# Minibinder variants against a DUF1491 family protein

Target, a DUF1491 family protein: MSRLKSAIWVAAYLRRCQTEGVFGAVRRRGAEEAGAVFVKVALLDGTAMLYTPAPQSAYDESRPVDRVFAPSPPQPVEERKIEERLQKEISFDPDVWIVETEDKAGRHFLELAKA

Starting binder: MKITLEEFLEIAKEKGLTVEKNGTNYYVAFKLDSSSLEDPTFYYDDALFKAELKDENGQAYDLLAFEYEGKIVFFLRKNYN

Here is the predicted structure of the unmutated complex.
Amino acid sequence: MSRLKSAIWVAAYLRRCQTEGVFGAVRRRGAEEAGAVFVKVALLDGTAMLYTPAPQSAYDESRPVDRVFAPSPPQPVEERKIEERLQKEISFDPDVWIVETEDKAGRHFLELAKA
Amino acid sequence: MKITLEEFLEIAKEKGLTVEKNGTNYYVAFKLDSSSLEDPTFYYDDALFKAELKDENGQAYDLLAFEYEGKIVFFLRKNYN
Repeated sequence: MSRLKSAIWVAAYLRRCQTEGVFGAVRRRGAEEAGAVFVKVALLDGTAMLYTPAPQSAYDESRPVDRVFAPSPPQPVEERKIEERLQKEISFDPDVWIVETEDKAGRHFLELAKA
Repeated sequence: MKITLEEFLEIAKEKGLTVEKNGTNYYVAFKLDSSSLEDPTFYYDDALFKAELKDENGQAYDLLAFEYEGKIVFFLRKNYN
């Protein structure tokens, strides 16, 4: 119910990353209130993970979390493929936010949907 | 201005800037206090300017410049076109 505005969530998320020693930036601003948030985690070996908004059906009503994500694809892939995917997402919905972090261990600090 | 990534990095070093490579990305700045970097969130839309450089192999990089604590910070990120 009390879901943070996307802009606030993104700022808080990146501050969490900074506290953990993980650098990140907002690659693209989306809609302030409710723009969908995509998180790319660069593994610094030429590959990256992409965490996409989980569908509403993936939310667990017993867990009071603001935003839930799913890795899509479920494994690291070449950054080129992630960037191509992101361009398609932007074309489909120009209101999306793109957040990019980098961490050799792939730490993301996101709440993930149950498999 | 049509300079390569390598020329940009060399010029930056000659000017006394620190060049850090992290994976495929470069961060070019005067030495900053590490605690100072923990506060700001960098937004690409807020860059003072954006440019494109290519490395010697033709790989494109986005060059973004930001102001932080009165100094210029450059991000260079591989462009996957």

All structures and binding effects described here were predicted computationally, not measured in the laboratory.

## The central loop and neighbouring strands

Variant 1 introduced L37V+Y43F+D45L into the binder's central loop. L37 had no stable contact, Y43 lay against target V26 and R29, and D45 formed a salt bridge and a hydrogen bond with that arginine. With these mutations, the modelled complex seemed far more loosely bound. The binder could not be placed reliably, possibly because leucine cannot pair with a charge.

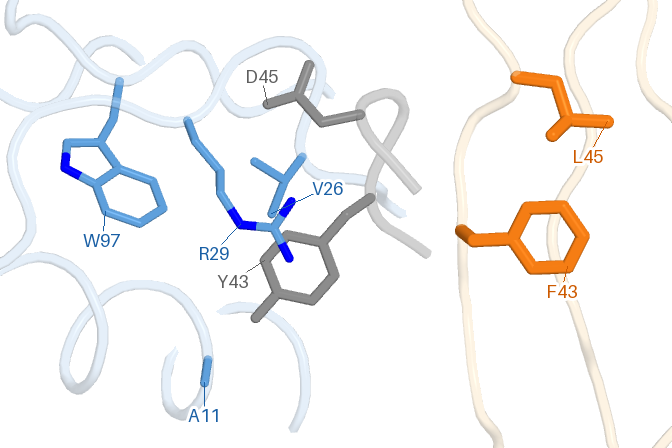
Y43F+D45L on the parent pose near target A11, V26, R29 and W97, with old side chains gray, new ones orange and target residues blue. In every panel, a dashed line is a polar contact in that particular model; the text goes by what most predictions agree on, which may be fewer bonds.

Variant 2 carried N22I+Y27F+E38P+T41Q. Strand residues N22 and Y27 hydrogen-bonded to target E102, while loop residue E38 grazed target R15 and Q18, and T41 met target L14. This binder was predicted to bind far more loosely than the parent sequence. Its position was uncertain, perhaps reflecting the loss of both donors to target E102.

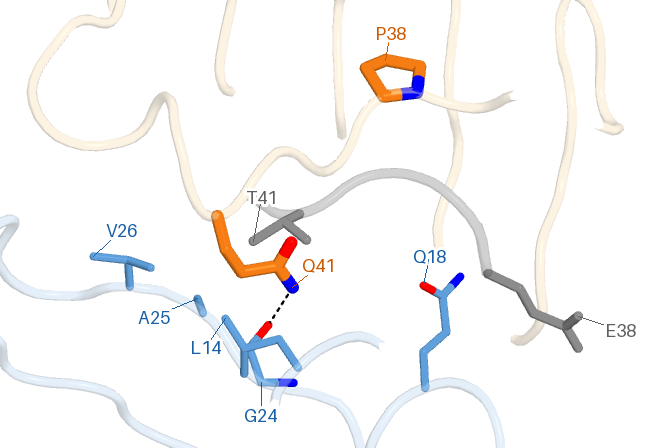
T41Q+E38P near target L14, Q18 and V26.

Variant 3 combined E38D+F42V+Y44F+R77K. Beyond the peripheral E38, F42 rested on target F23, Y44 covered target A25 and R27, and R77 paired with target E100. Carrying these mutations, the binder was expected to bind much worse. No dependable pose emerged to show which of these chemically conservative changes mattered.

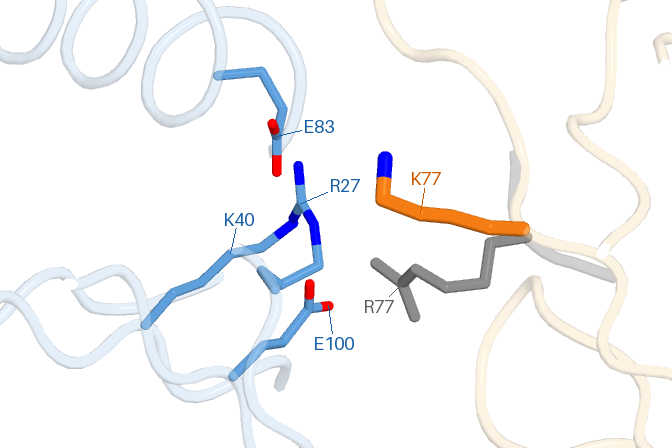
R77K on the parent pose near target R27, K40, E83 and E100.

In variant 4, the change was Y27R+Y43W+Y44F+D46Y. Y27 touched target F23 and E102, Y43 and Y44 lined the target strand around V26, and D46 formed a salt bridge with target R29. The computed outcome was a steep decline in binding. No clear arrangement was found, and disturbed aromatic packing was one possible cause.

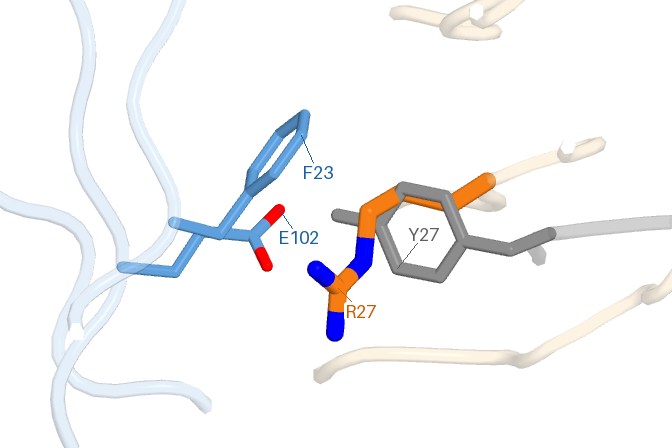
Y27R beside target F23 and E102.

Variant 5 carried only N22A, at a first-strand position that touched target L44 and hydrogen-bonded to target E102. With N22A, the modelled complex seemed far more loosely bound. That this mutation alone left the pose unresolved suggested that position 22 needed a side chain able to reach those partners.

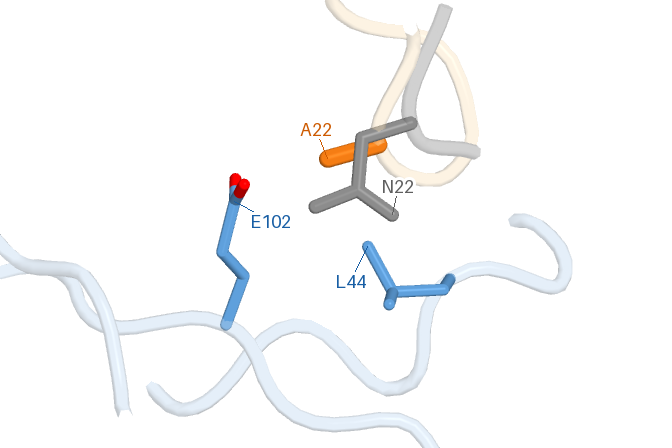
N22A beside target L44 and E102.

Variant 6 carried T24S+F42L+Y44F. T24 skimmed target E79, while F42 and Y44 formed backbone hydrogen bonds with target V26. This binder was predicted to bind much more loosely. It lacked a reliable placement, perhaps because the original rings helped align that backbone pairing.

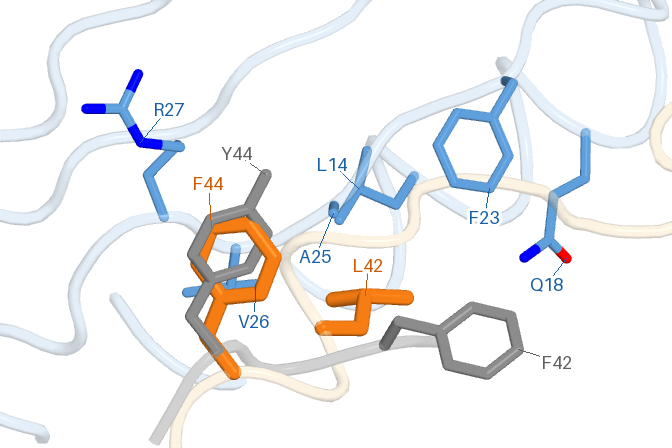
Y44F+F42L on the parent pose near target F23, A25, V26 and R27.

Variant 7 combined P40T+Y44H+Y80G. The P40 backbone hydrogen-bonded to target Q18, Y44 covered target A25 and R27, and Y80 lay on target helix residues E79, R80 and E83. Carrying these mutations, the binder was expected to bind far worse. Its pose was undetermined, plausibly because replacing both tyrosines removed packing surface.

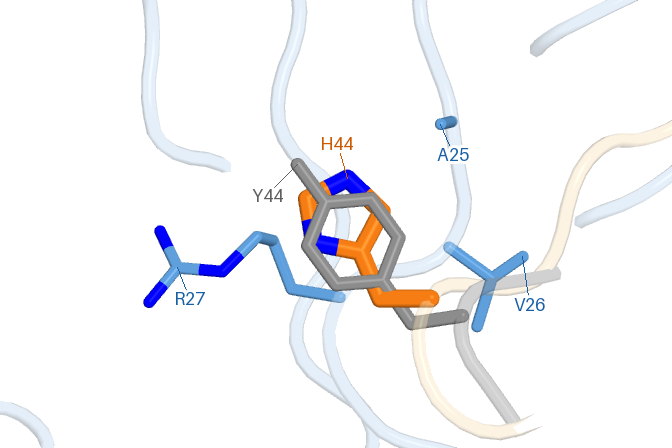
Y44H beside target A25, V26 and R27.

## The first turn and the central loop

In variant 8, the sole change was T24S, in the turn between the first two strands, where threonine lightly touched target E79. The computed outcome was an improvement in binding, and this became the parent sequence. Serine made the same marginal contact, leaving the gain unexplained. The result pointed to F42L, Y44F or both as the liability in variant 6.

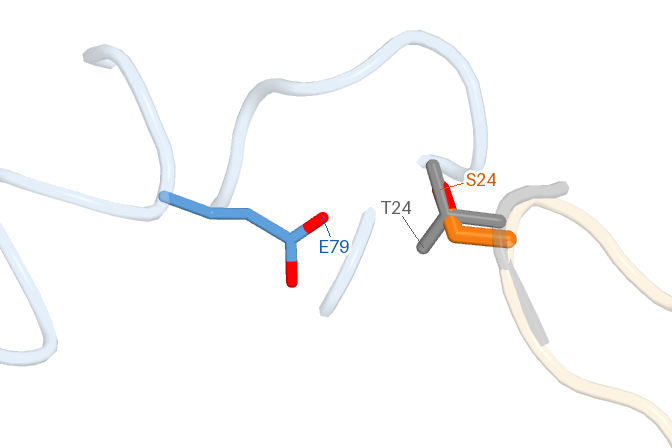
T24S beside target E79.

Variant 9 carried N22R+D39K+D46K+F75L. N22 contacted target L44 and E102, D39 grazed target R15 and Q18, D46 paired with target R29, and F75 rested on target F23. With these mutations, the modelled complex seemed far more tightly bound, and all were carried forward.

R22 still touched target L44 and now formed a salt bridge with target E102. K39 met target G21 and hydrogen-bonded through its backbone to target Q18, while P40 gained contact with target F23. However, K46 sat near the like-charged target R29, and L75 had no lasting contact. The new salt bridge may have outweighed these apparent costs, although it was not tested alone.

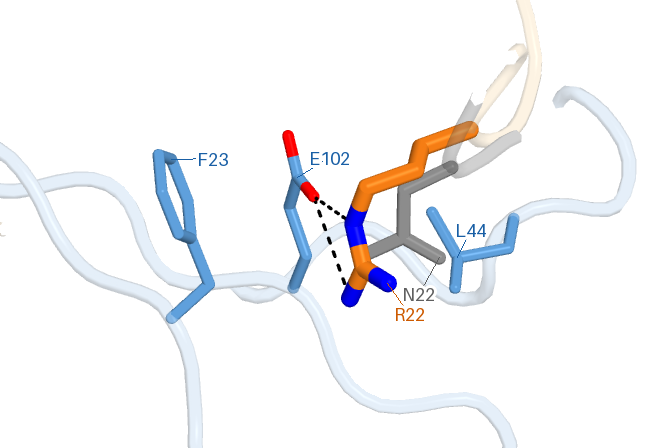
N22R near target F23, L44 and E102.

Variant 10 introduced E38V, replacing a loop glutamate that now formed a salt bridge with target R15. This binder was predicted to bind about as tightly as the parent sequence, which was retained. Valine only brushed target Q18, suggesting that the salt bridge had contributed little.

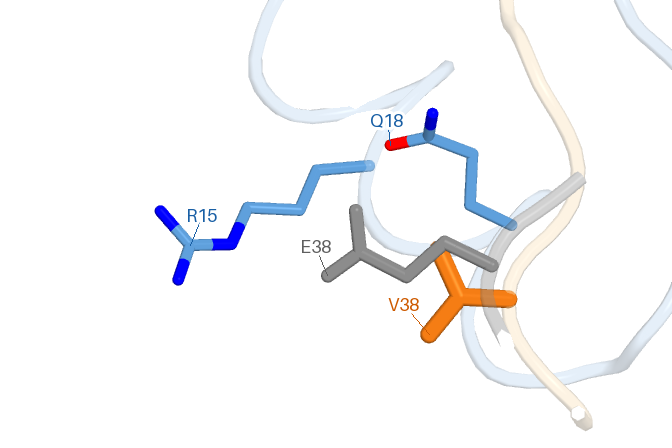
E38V beside target R15 and Q18.

Variant 11 combined R22M+G23L+F42Y+Y44W. R22 paired with target E102, G23 skimmed target L44, and F42 and Y44 held the backbone of target V26. Carrying these mutations, the binder was expected to bind much worse. Without a trustworthy pose, the lost charge and crowding by larger side chains were both plausible causes.

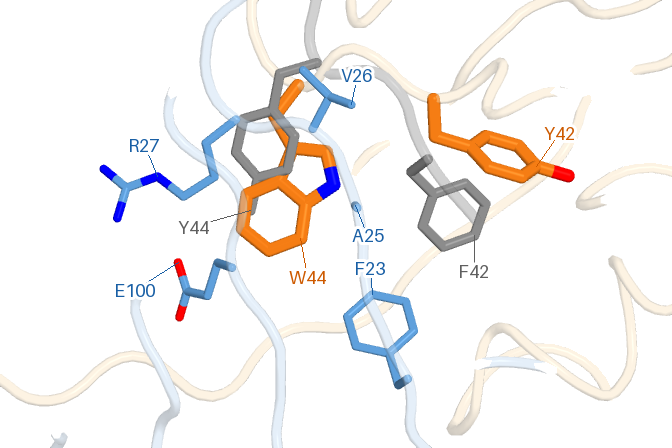
F42Y+Y44W near target F23, A25, V26 and R27.

In variant 12, the change was R22Y+G23I+E38D+P40N. The original residues contacted target E102, L44 (faintly), R15 and F23, respectively. The computed outcome was a large decline in binding. The geometry was unresolved, but as in variant 11, losing the arginine and a flexible turn glycine may have contributed.

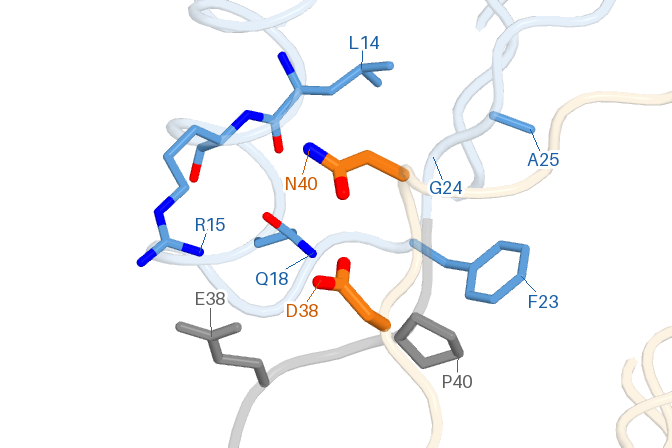
P40N+E38D on the parent pose near target R15, Q18 and F23.

## The surface around target F23 and E102

Variant 13 carried K39D+P40G+L75F, restoring the starting residues at 39 and 75. K39 contacted target Q18 and G21, P40 lay on target F23, and L75 had no consistent partner. With these mutations, the modelled complex seemed more tightly bound, and this became the parent sequence.

D39 only grazed target Q18, which now hydrogen-bonded to the G40 backbone. F75, L37 and E38 all settled against target F23, and S24 gained a hydrogen bond to target E79, although T41 left target L14. Glycine may have let the loop close around target F23, but its effect could not be separated from the reversions.

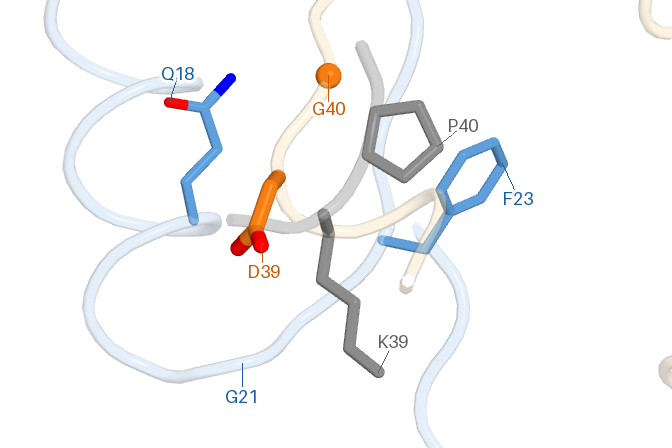
P40G+K39D near target Q18, G21 and F23.

Variant 14 carried R22A+Y43F+F75L+N81E. R22 paired with target E102, Y43 covered target V26 and R29, F75 met target F23, and the terminal N81 had no stable contact. This binder was predicted to bind far more loosely. It could not be positioned reliably, echoing the result for alanine at 22 in variant 5.

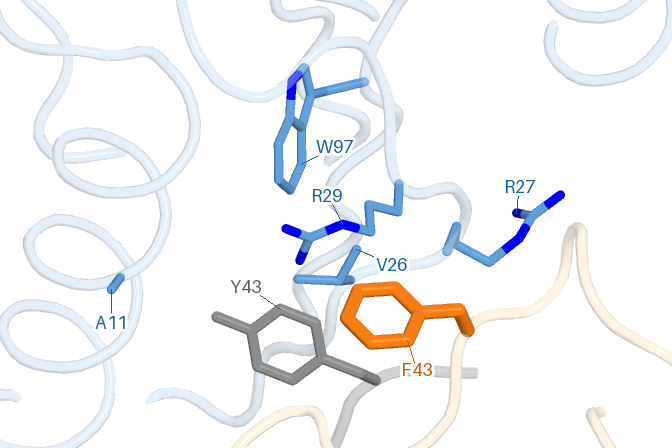
Y43F near target V26, R27, R29 and W97.

Variant 15 combined Y27S+T41D+F75R. Y27 and F75 both lay against target F23, and T41 hydrogen-bonded to target Q18. Carrying these mutations, the binder was expected to bind much worse. No definite pose was obtained, possibly because serine and arginine were poor replacements for rings around a hydrophobic side chain.

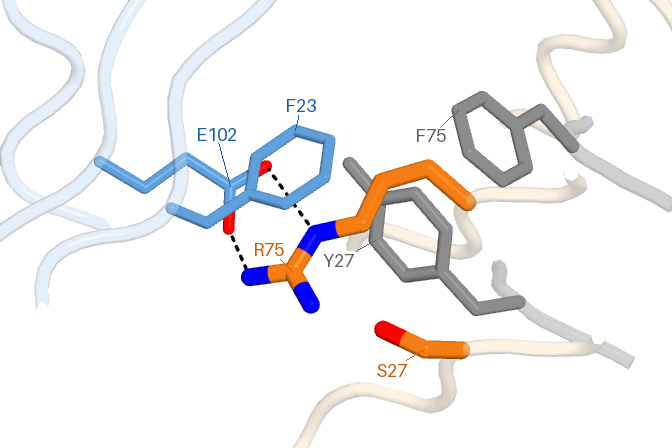
F75R+Y27S beside target F23 and E102.

In variant 16, the change was R22Q+Y27K+L37F+R77V. R22 and Y27 engaged target E102, L37 touched target F23, and R77 formed salt bridges with target E83 and E100. The computed outcome was a sharp decline in binding. The placement was doubtful, perhaps because those glutamates lost their arginine partners.

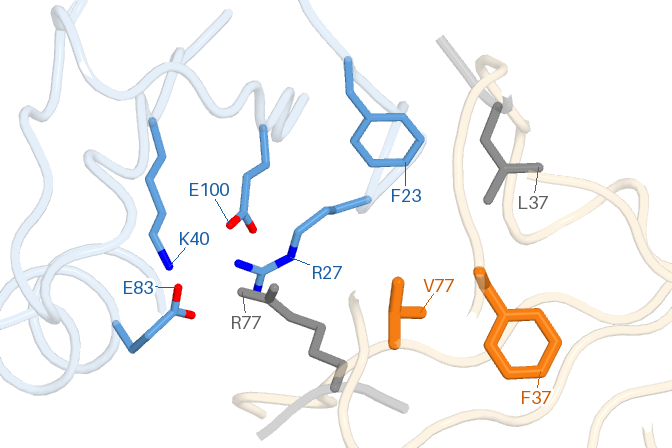
R77V+L37F near target F23, R27, E83 and E100.

Variant 17 carried R22S+Y27F+E38P. R22 and Y27 both bonded to target E102, while E38 lay along target G21, V22 and F23. With these mutations, the modelled complex seemed far more loosely bound. Its arrangement was uncertain, and as in variant 2, lost polar contacts with target E102 offered a likely explanation.

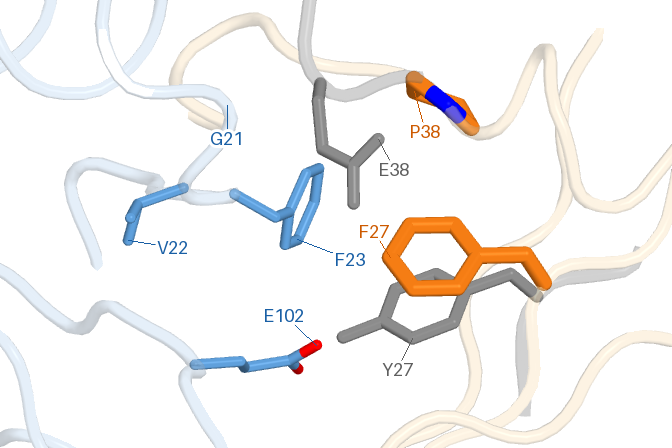
Y27F+E38P on the parent pose near target G21, V22, F23 and E102.

## The complete interface

Variant 13 was the best design overall. It differed from the starting binder by N22R+T24S+P40G+D46K and was predicted to bind far better.

Final binder: MKITLEEFLEIAKEKGLTVEKRGSNYYVAFKLDSSSLEDGTFYYDKALFKAELKDENGQAYDLLAFEYEGKIVFFLRKNYN

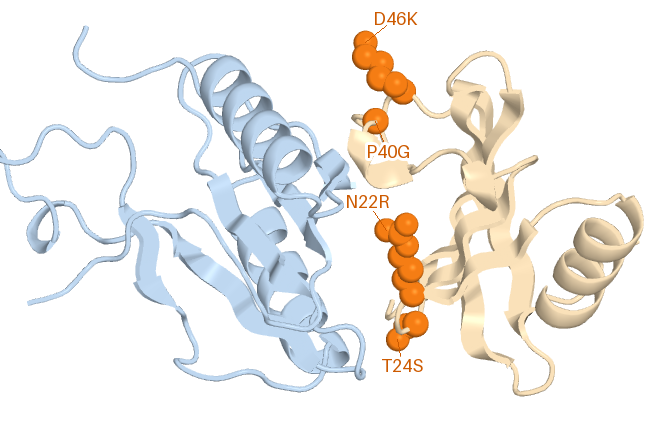
The final complex, with the target pale blue, the binder pale orange and side chains that differ from the start as orange spheres.

The predictions favored a binder that met target E102 with arginine at 22 and a tyrosine hydroxyl at 27, and surrounded target F23 with aromatic rings at 27, 42 and 75. Binder F42 and Y44 paired with the backbone of target V26, while Y43 and an acidic residue at 45 engaged target R29. The best design also kept arginine at 77 for target E83 and E100, and tyrosine at 80 against the target helix. Serine was preferred to threonine at 24, whereas glycine at 40 and lysine at 46 were favored only in combination with other mutations.

Position 38 tolerated valine in the one background tested. The predictions argued most directly against alanine at 22. They also disfavored combinations that replaced the aromatics at 27 and 42 to 44, put bulky residues at 23, or removed the charge at 45 or 77, although those individual costs were not isolated.